The starting design was an antibody Fv set against archaeal translation initiation factor 1A. Residues are numbered sequentially along each chain, not by an antibody scheme.

Target: MTTNFKKKKPKNFKKNKTFDPTQPIRLRLPRTGELLGVVDQRLGFGKTRVICSDKKIRVCRVPGKLRRSVSAYEGTFCIVKPWEVQSDEKGDVIYTYTRHQAALMQTKGYLKELES

Starting design: VH: QVQLTESGPGLVAPSQSLSITCTVSGFSLSDSGMHWVRQPPGKGLEWLVVIGSLDGKKYNSALKSRLSISKDNSKSQVFLKMNSLQTDDTAMYYCARGYSLGYWGQGTTLTVSS VL: DIELTQSPATLSVTPGDSVSLSCRASQSVPKMFHWYQQKSHESPRLLIKYGSELNSGIPSRFSGSGSGTDFTLSINSVETEDFGMYFCQQSDDSPLTFGGGTKLEIK

Predicted structure:
């Protein structure tokens, strides 16, 4: 029996970064009542201005779990749920795309109204 | 502090090509679209082209055959090329950032003259 | 292309006057509409974005109104630093287009 002092923990291969090329990329698409958007400006206090796919500009709340990601910065693509009151002016950011996901969305043509 | 700075050749002969560079700081080109806009002396503003944060490009259709845009995110630079220059391409050339063009460079003058 | 028609071409005023500058689009551009100021030998400066939103650092005497095809930039109590050119711009459809400008001049 050979000694096992090869401390070969493939630690680096166990950790997925934000991307694993061996897995299909799942794209969350807008459902009925949801819009694609792109962050125009962070407004502070958990709010952001979003240019939406219906060509309206909304001030959106950003949930705390989404604020911890880099995805709420200017240029971030997202899904917006308009509020029932002031639906043309207000909404919630309910999902943010990573840069890799957004690139795939653009390749599939979903971002045409938002990509200048 | 967002800054945009254009640099270009200044004077070019007719039929030659323009190559101008916009160098940016204070933000990443992967987060913002970048535009080129020109202004002939004493005249209004003409939009030329945009390169988006995801490298999508849109051109002013009147000029599309002569324009190309590219960028280098690692150098924070956006490049404009325009071929077949004529005297009426003489203008101030600006780069600008964002959906509402909230940030502009100081511009670089191009003179097309024999 | 969406044409933007600014009027008047020139507006002569005394400091302290309140003024309105008009821009009309050849087709509807609901909120993808912006106003710029350009002083002599300077780059354009964004004043109003998305029809009515004041850009950061712009004095509150500037305001924008309108939607669709008819837009107005208002300056309440013009100051001497406000003289220069004003351009409207739409970003609703490619190509992006600017109005021909209104010159705001003293007198």
């Amino acid at each position: 029996m050979t000694t096992n002092f090869k401390k070969k923990k493939p630690k680096n291969f166990k950790k997925n970064k934000t991307f694993d090329p061996t897995q299909p990329i799942r794209l969350r698409l807008p459902r009925t009542g949801e819009l694609l958007g792109v962050v125009d400006q962070r407004l502070g206090f958990g709010k952001t201005r979003v240019i939406c796919s219906d060509k309206k500009i909304r001030v959106c709340r950003v949930p705390g779990k989404l604020r911890r990601s880099v995805s709420a910065y200017e240029g971030t693509f997202c899904i917006v749920k308009p509020w029932e009151v002031q639906s043309d002016e207000k909404g919630d950011v309910i999902y943010t795309y990573t840069r890799h996901q957004a690139a795939l969305m653009q390749t599939k043509g979903y971002l045409k109204e938002l990509e200048s | 502090q967002v800054q945009l700075t254009e640099s270009g050749p200044g004077l070019v002969a007719p039929s030659q090509s323009l190559s101008i560079t916009c160098t940016v700081s204070g933000f990443s080109l992967s987060d913002s679209g970048m535009h080129w806009v020109r202004q002939p002396p004493g005249k209004g503003l003409e939009w030329l082209v945009v390169i988006g944060s995801l490298d999508g490009k849109k051109y002013n259709s009147a000029l599309k055959s002569r324009l190309s845009i590219s960028k280098d995110n690692s150098k924070s630079q956006v490049f404009l090329k325009m071929n077949s220059l004529q005297t009426d391409d003489t203008a101030m050339y600006y780069c600008a950032r964002g959906y509402s063009l909230g940030y502009w460079g100081q511009g670089t003058t191009l003179t097309v003259s024999s | 292309d969406i044409e933007l028609t600014q009027s008047p071409a020139t507006l002569s005023v005394t400091p302290g006057d309140s003024v309105s500058l008009s821009c009309r689009a050849s087709q509807s551009v609901p909120k993808m509409f912006h106003w710029y100021q350009q002083k002599s030998h300077e780059s354009p400066r964004l004043l109003i974005k998305y029809g009515s939103e004041l850009n950061s650092g712009i004095p509150s005497r500037f305001s924008g109104s309108g939607s669709g095809t008819d837009f107005t930039l208002s300056i309440n109590s013009v100051e001497t630093e406000d003289f220069g050119m004003y351009f409207c711009q739409q970003s609703d459809d490619s190509p992006l287009t600017f109005g021909g400008g209104t010159k705001l001049e003293i007198k």

VH Tyr99 and VL Tyr50 lay on the target's strands around Ile51, while VH Leu54 reached Phe77 and a helix. Salt bridges tied the Fv to target Arg49, Lys55, Glu74 and Arg99. All structures and binding effects described here were computed, not measured in a laboratory.

## Variant 1

VL Y50A + E53L replaced a tyrosine that hydrogen-bonded to target Asp40 and packed against Arg49, Ile51 and Ile57, and a glutamate paired with Arg49. Predicted affinity decreased. No reliable pose emerged, but alanine is probably too small to cover that surface.

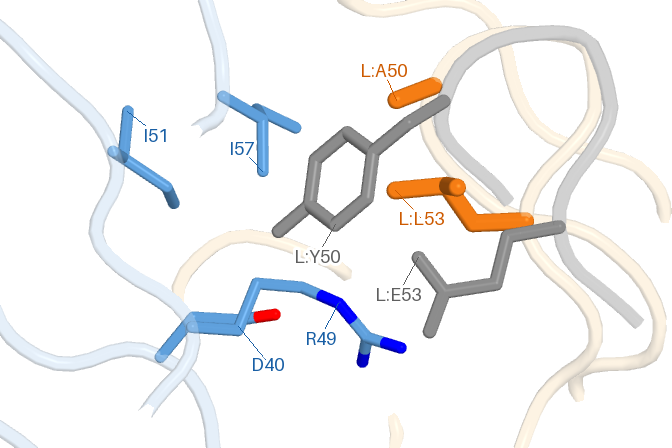
VL Y50A + E53L near target Asp40, Arg49, Ile51 and Ile57, with old side chains gray, new ones orange and target residues blue. Dashes in these pictures mark polar contacts in a single prediction; the text goes by what most predictions agree on, which may be fewer bonds.

## Variant 2

In VH S53I + L54F, the serine had grazed target Phe77, and the leucine had nestled against Phe77, Ala102 and Gln106. The pair was computed to be unfavorable. The binding geometry was uncertain, so crowding by the larger side chains is only a guess.

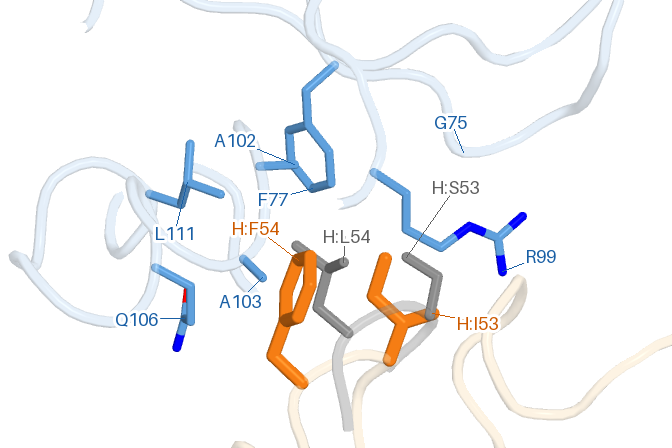
VH S53I + L54F near target Phe77, Ala102 and Gln106.

## Variant 3

VH K58Y + VL E53D changed a lysine lightly touching target Lys112 and Glu115, and shortened the glutamate paired with Arg49. Predicted affinity decreased sharply. With no dependable model of the complex, neither replacement could be singled out.

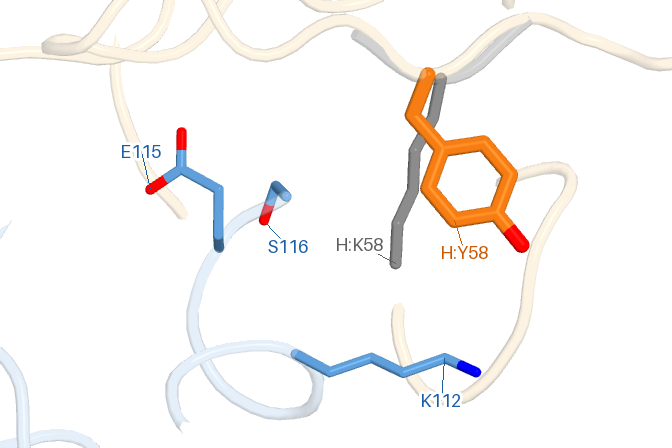
VH K58Y, overlaid on the baseline pose, near target Lys112, Glu115 and Ser116.

## Variant 4

VH V50L + G52A + S53W + L54N reworked CDR-H2. Val50 had rested on target Ser116, Gly52 had no stable contact, and Ser53 and Leu54 had bordered Phe77. The set was computed to be strongly unfavorable. Its placement was unresolved; added bulk or a polar residue beside Phe77 may have contributed.

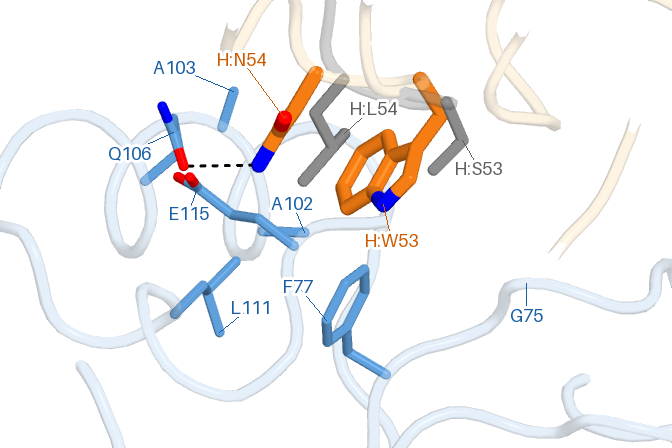
VH S53W + L54N near target Phe77, Ala102 and Gln106.

## Variant 5

VH L54Y + Y99W + VL K49V + Y50Q altered Leu54 by target Phe77, Lys49 bonded to Gln41, and Tyr50 on Asp40. Tyr99 had covered target Val38, Ile51 and Ser116 and bonded to the Leu114 backbone. A large decrease in predicted affinity followed. No credible pose remained, perhaps because so many contacts changed together.

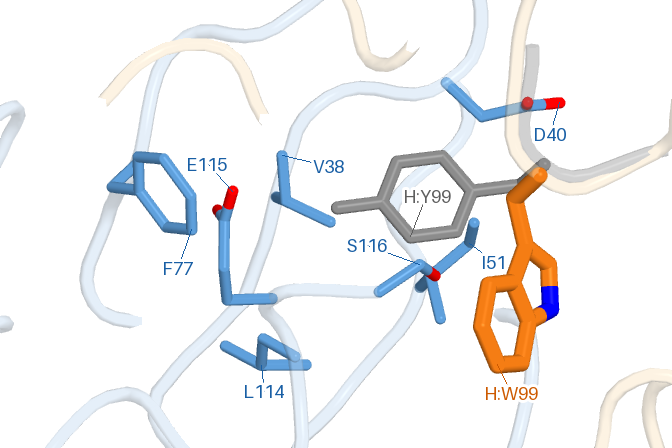
VH Y99W, overlaid on the baseline pose, near target Val38, Ile51 and Leu114.

## Variant 6

VL Y50L alone replaced the ring spanning target Asp40, Arg49, Ile51 and Ile57. Predicted affinity decreased greatly. Although the pose was uncertain, this isolated replacement suggested that hydrophobicity was not enough: leucine lacks both the flat ring and the hydroxyl suited to Asp40.

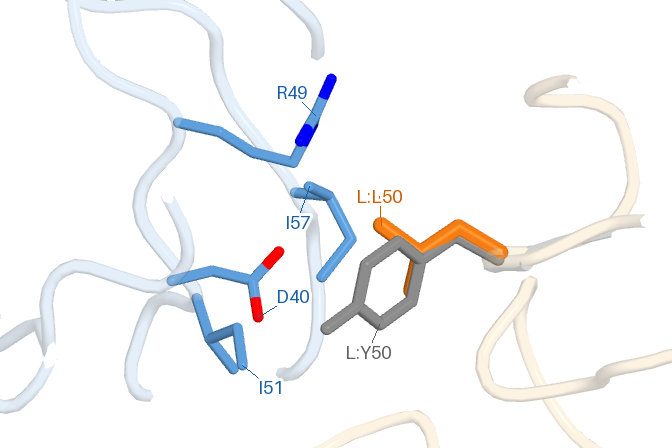
VL Y50L, overlaid on the baseline pose, near target Asp40, Arg49, Ile51 and Ile57.

## Variant 7

VH L54V + D55I + Y99W + VL Y50F changed the leucine against target Phe77, an aspartate brushing Gln106, and both tyrosines on Ile51. The combination was computed to be unfavorable. Phenylalanine cannot hydrogen-bond to Asp40 as tyrosine did, but with no trustworthy pose the cause stayed open.

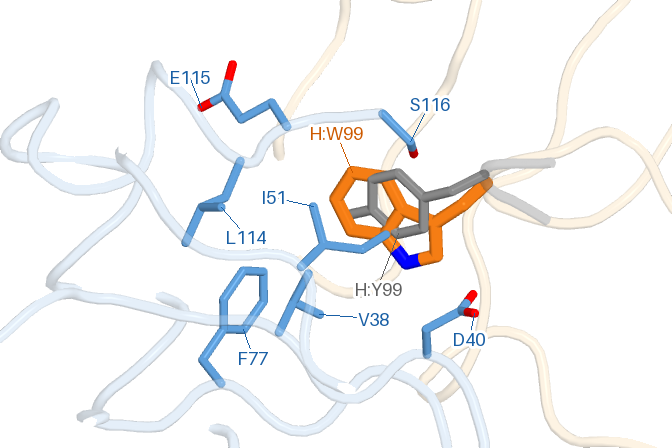
VH Y99W near target Val38, Ile51 and Leu114.

## Variant 8

VH S53T + L54G + Y99E + VL D92G changed the two residues by target Phe77, the ring over Val38 and Ile51, and the aspartate paired with Lys55. Predicted affinity decreased steeply. The complex was poorly defined, though losing leucine's packing and placing a charge against hydrophobic residues were both plausible costs.

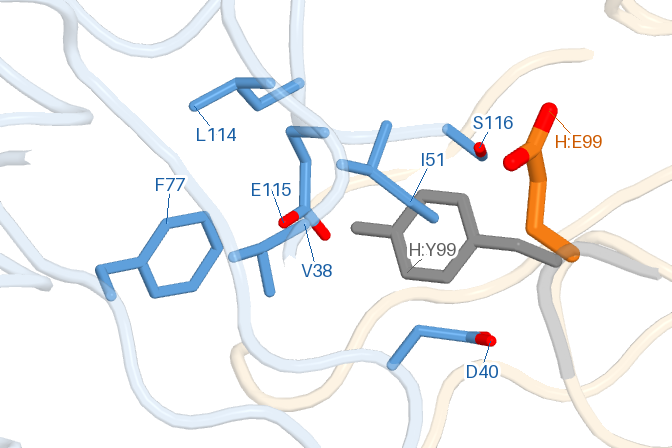
VH Y99E, overlaid on the baseline pose, near target Val38, Asp40 and Ile51.

## Variant 9

VH V50Y + K58H replaced the valine against target Ser116 and the lysine skimming Lys112 and Glu115. This was computed to be highly unfavorable. No firm pose was found; tyrosine may have crowded the target's C-terminus, or the lysine's charge may have been missed.

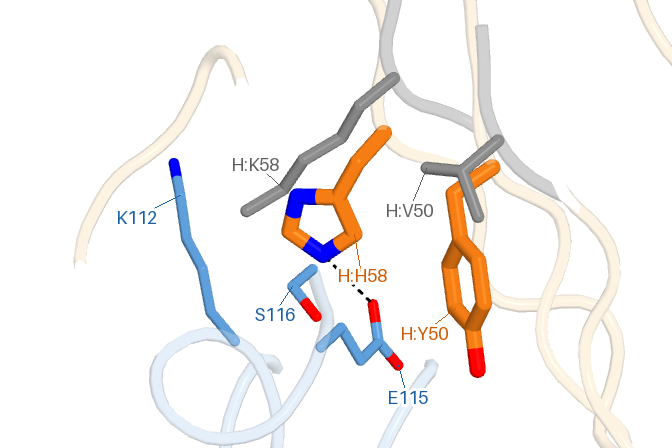
VH V50Y + K58H near target Lys112, Glu115 and Ser116.

## Variant 10

VL D92E lengthened an aspartate that met target Lys55 through packing, a salt bridge and a backbone hydrogen bond. Predicted affinity decreased. No reliable contacts were available to explain why, but keeping the charge was evidently insufficient.

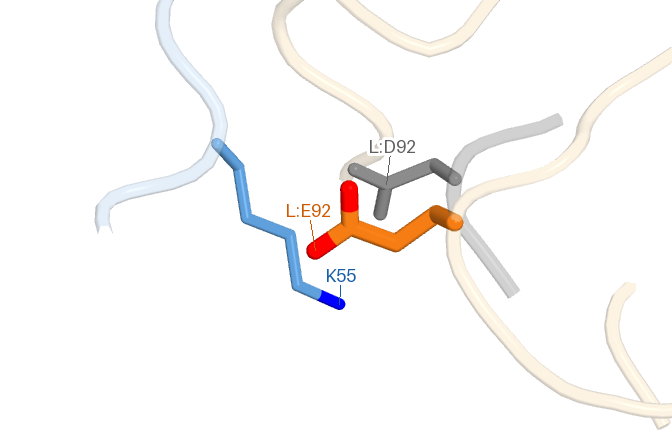
VL D92E beside target Lys55.

## Variant 11

VH S32T + L54I replaced a serine in slight contact with target Glu74 and the leucine against Phe77, Ala102 and Gln106. The computed effect was unfavorable. The pose was unsettled, leaving a poor fit of either beta-branched side chain as one possibility.

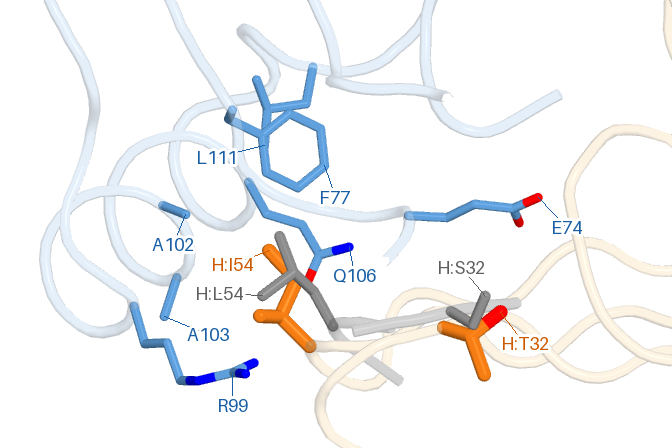
VH S32T + L54I near target Glu74, Phe77, Ala102 and Gln106.

## Variant 12

VH D31S + VL S94K replaced an aspartate paired with target Arg99 and a serine with no lasting contact. Predicted affinity increased substantially, and this variant became the baseline. Ser31 only brushed target Glu74 and Gly75, while Lys94 hydrogen-bonded to the Ser116 backbone. Removing an acid near Glu74 or adding a base near the C-terminus could have helped; the two were not separated.

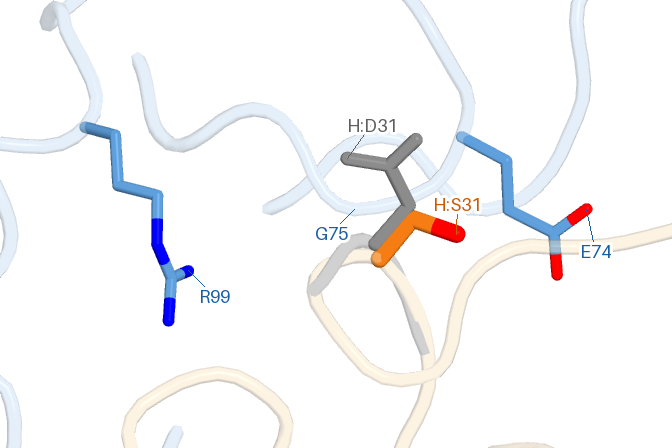
VH D31S near target Glu74, Gly75 and Arg99.

## Variant 13

VH S53G + Y99F changed a serine that now made a backbone hydrogen bond with target Arg99, and the tyrosine bonded to Leu114. Predicted affinity was essentially unchanged, so the baseline stayed. Phe99 still covered target Val38 and Ile51 but lost Leu114 and Ser116, and VH Gly53 and Ser30 no longer bonded to Arg99. Those polar contacts appeared dispensable.

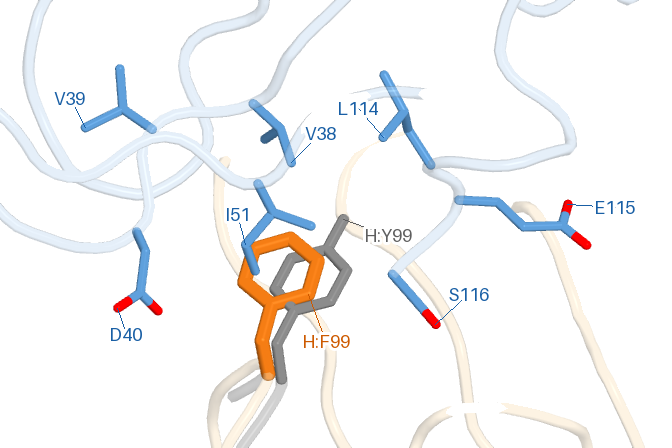
VH Y99F near target Val38, Ile51 and Leu114.

## Variant 14

VH S32H enlarged the serine at the edge of target Glu74. The replacement was computed to be about neutral and was not kept. His32 packed against Glu74 and VH Leu54 gained a backbone hydrogen bond with Gln106, but VH Ser30 lost its bond with Arg99, possibly offsetting the gains.

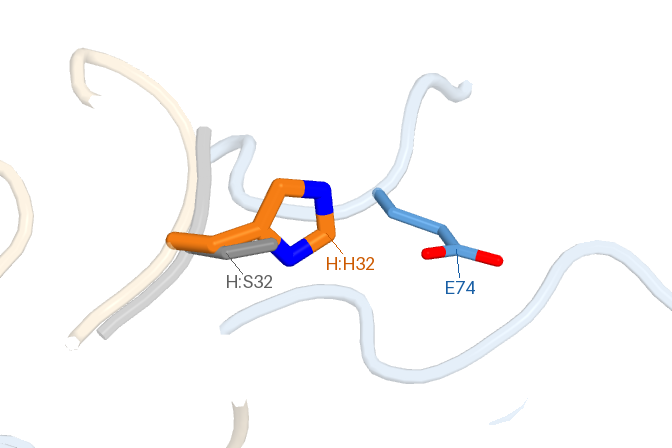
VH S32H beside target Glu74.

## Variant 15

VL D92Y put a ring in place of the aspartate paired with target Lys55. It was computed to be favorable and joined the baseline. Tyr92 packed against Lys55, neighboring VL Asp93 took over the salt bridge, and VH Ser53 gained a hydrogen bond to target Glu115. The ring probably suited lysine's aliphatic stem while the charge pairing survived next door.

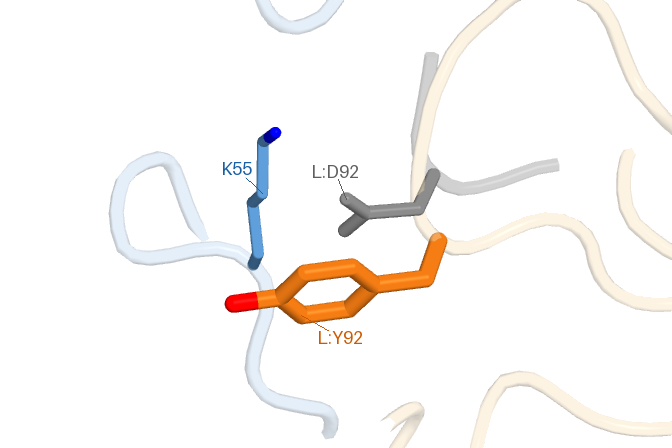
VL D92Y beside target Lys55.

## Variant 16

VH G33P + Y99H + VL S52T + E53V replaced a glycine and a serine without stable contacts, the tyrosine on target Val38 and Ile51, and the glutamate paired with Arg49. Predicted affinity increased, and all four were carried forward. Pro33 packed against target Ser116, His99 against Val38, Ile51 and Ser116, and Val53 against Arg49; Thr52 made no steady contact.

VH Ser53 traded its hydrogen bond to target Glu115 for one between backbones, VH Leu54 reached Leu111, and VH Lys58 bonded to the Lys112 backbone. A closer fit around the target's C-terminus may explain the gain, though no single replacement could be credited.

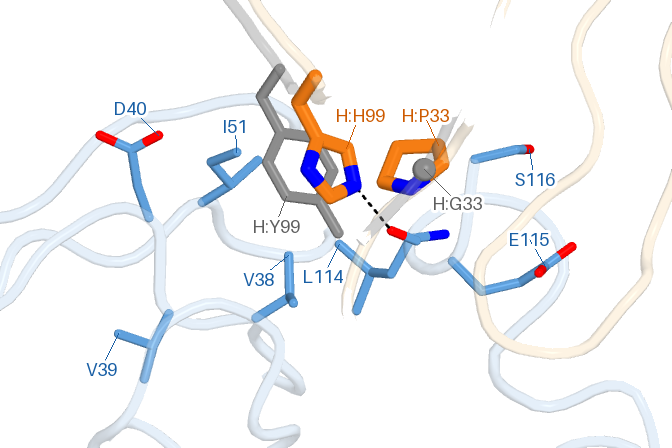
VH G33P + Y99H near target Val38, Ile51 and Ser116.

## What the predictions favored

Variant 16 was the best design overall, with a confidently modelled interface and much higher predicted affinity than the start. It carried VH D31S + G33P + Y99H and VL S52T + E53V + D92Y + S94K.

Final design: VH: QVQLTESGPGLVAPSQSLSITCTVSGFSLSSSPMHWVRQPPGKGLEWLVVIGSLDGKKYNSALKSRLSISKDNSKSQVFLKMNSLQTDDTAMYYCARGHSLGYWGQGTTLTVSS VL: DIELTQSPATLSVTPGDSVSLSCRASQSVPKMFHWYQQKSHESPRLLIKYGTVLNSGIPSRFSGSGSGTDFTLSINSVETEDFGMYFCQQSYDKPLTFGGGTKLEIK

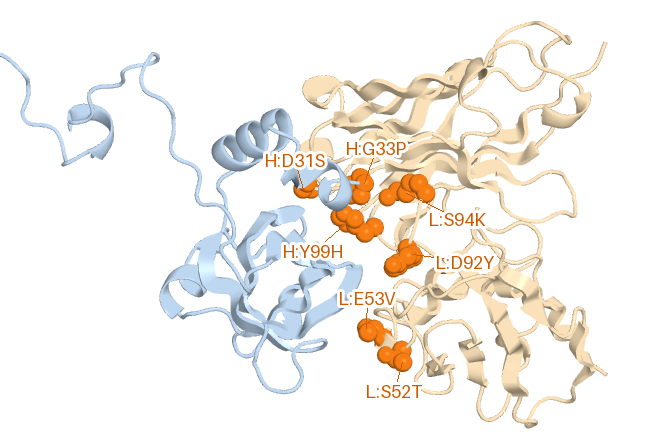
The whole final complex, with the target pale blue, the binder pale orange and side chains that differ from the start as orange spheres.

On the target's strands, the predictions favored tyrosine at VL 50, bonded to Asp40 and covering Ile51 and Ile57, and a modest ring at VH 99 over Val38 and Ile51. Target Lys55 suited tyrosine at VL 92, while Arg49 accepted valine at VL 53 without a salt bridge. VH Arg97 paired with target Glu74, and VL Lys49 with Asp40 and Gln41, though neither was tested alone.

The target's C-terminal end was held by compact VH Pro33 and Val50, CDR-H2 backbone hydrogen bonds to Glu115, and lysines at VH 58 and VL 94. VH Leu54 fitted against target Phe77 and the adjacent helices.

The clearest replacements to avoid were leucine at VL 50 and glutamate at VL 92. Changing VH Val50, Leu54 or Lys58, or putting tryptophan or glutamate at VH 99, also accompanied lower predicted affinity, but always alongside other replacements, so those cautions were less certain.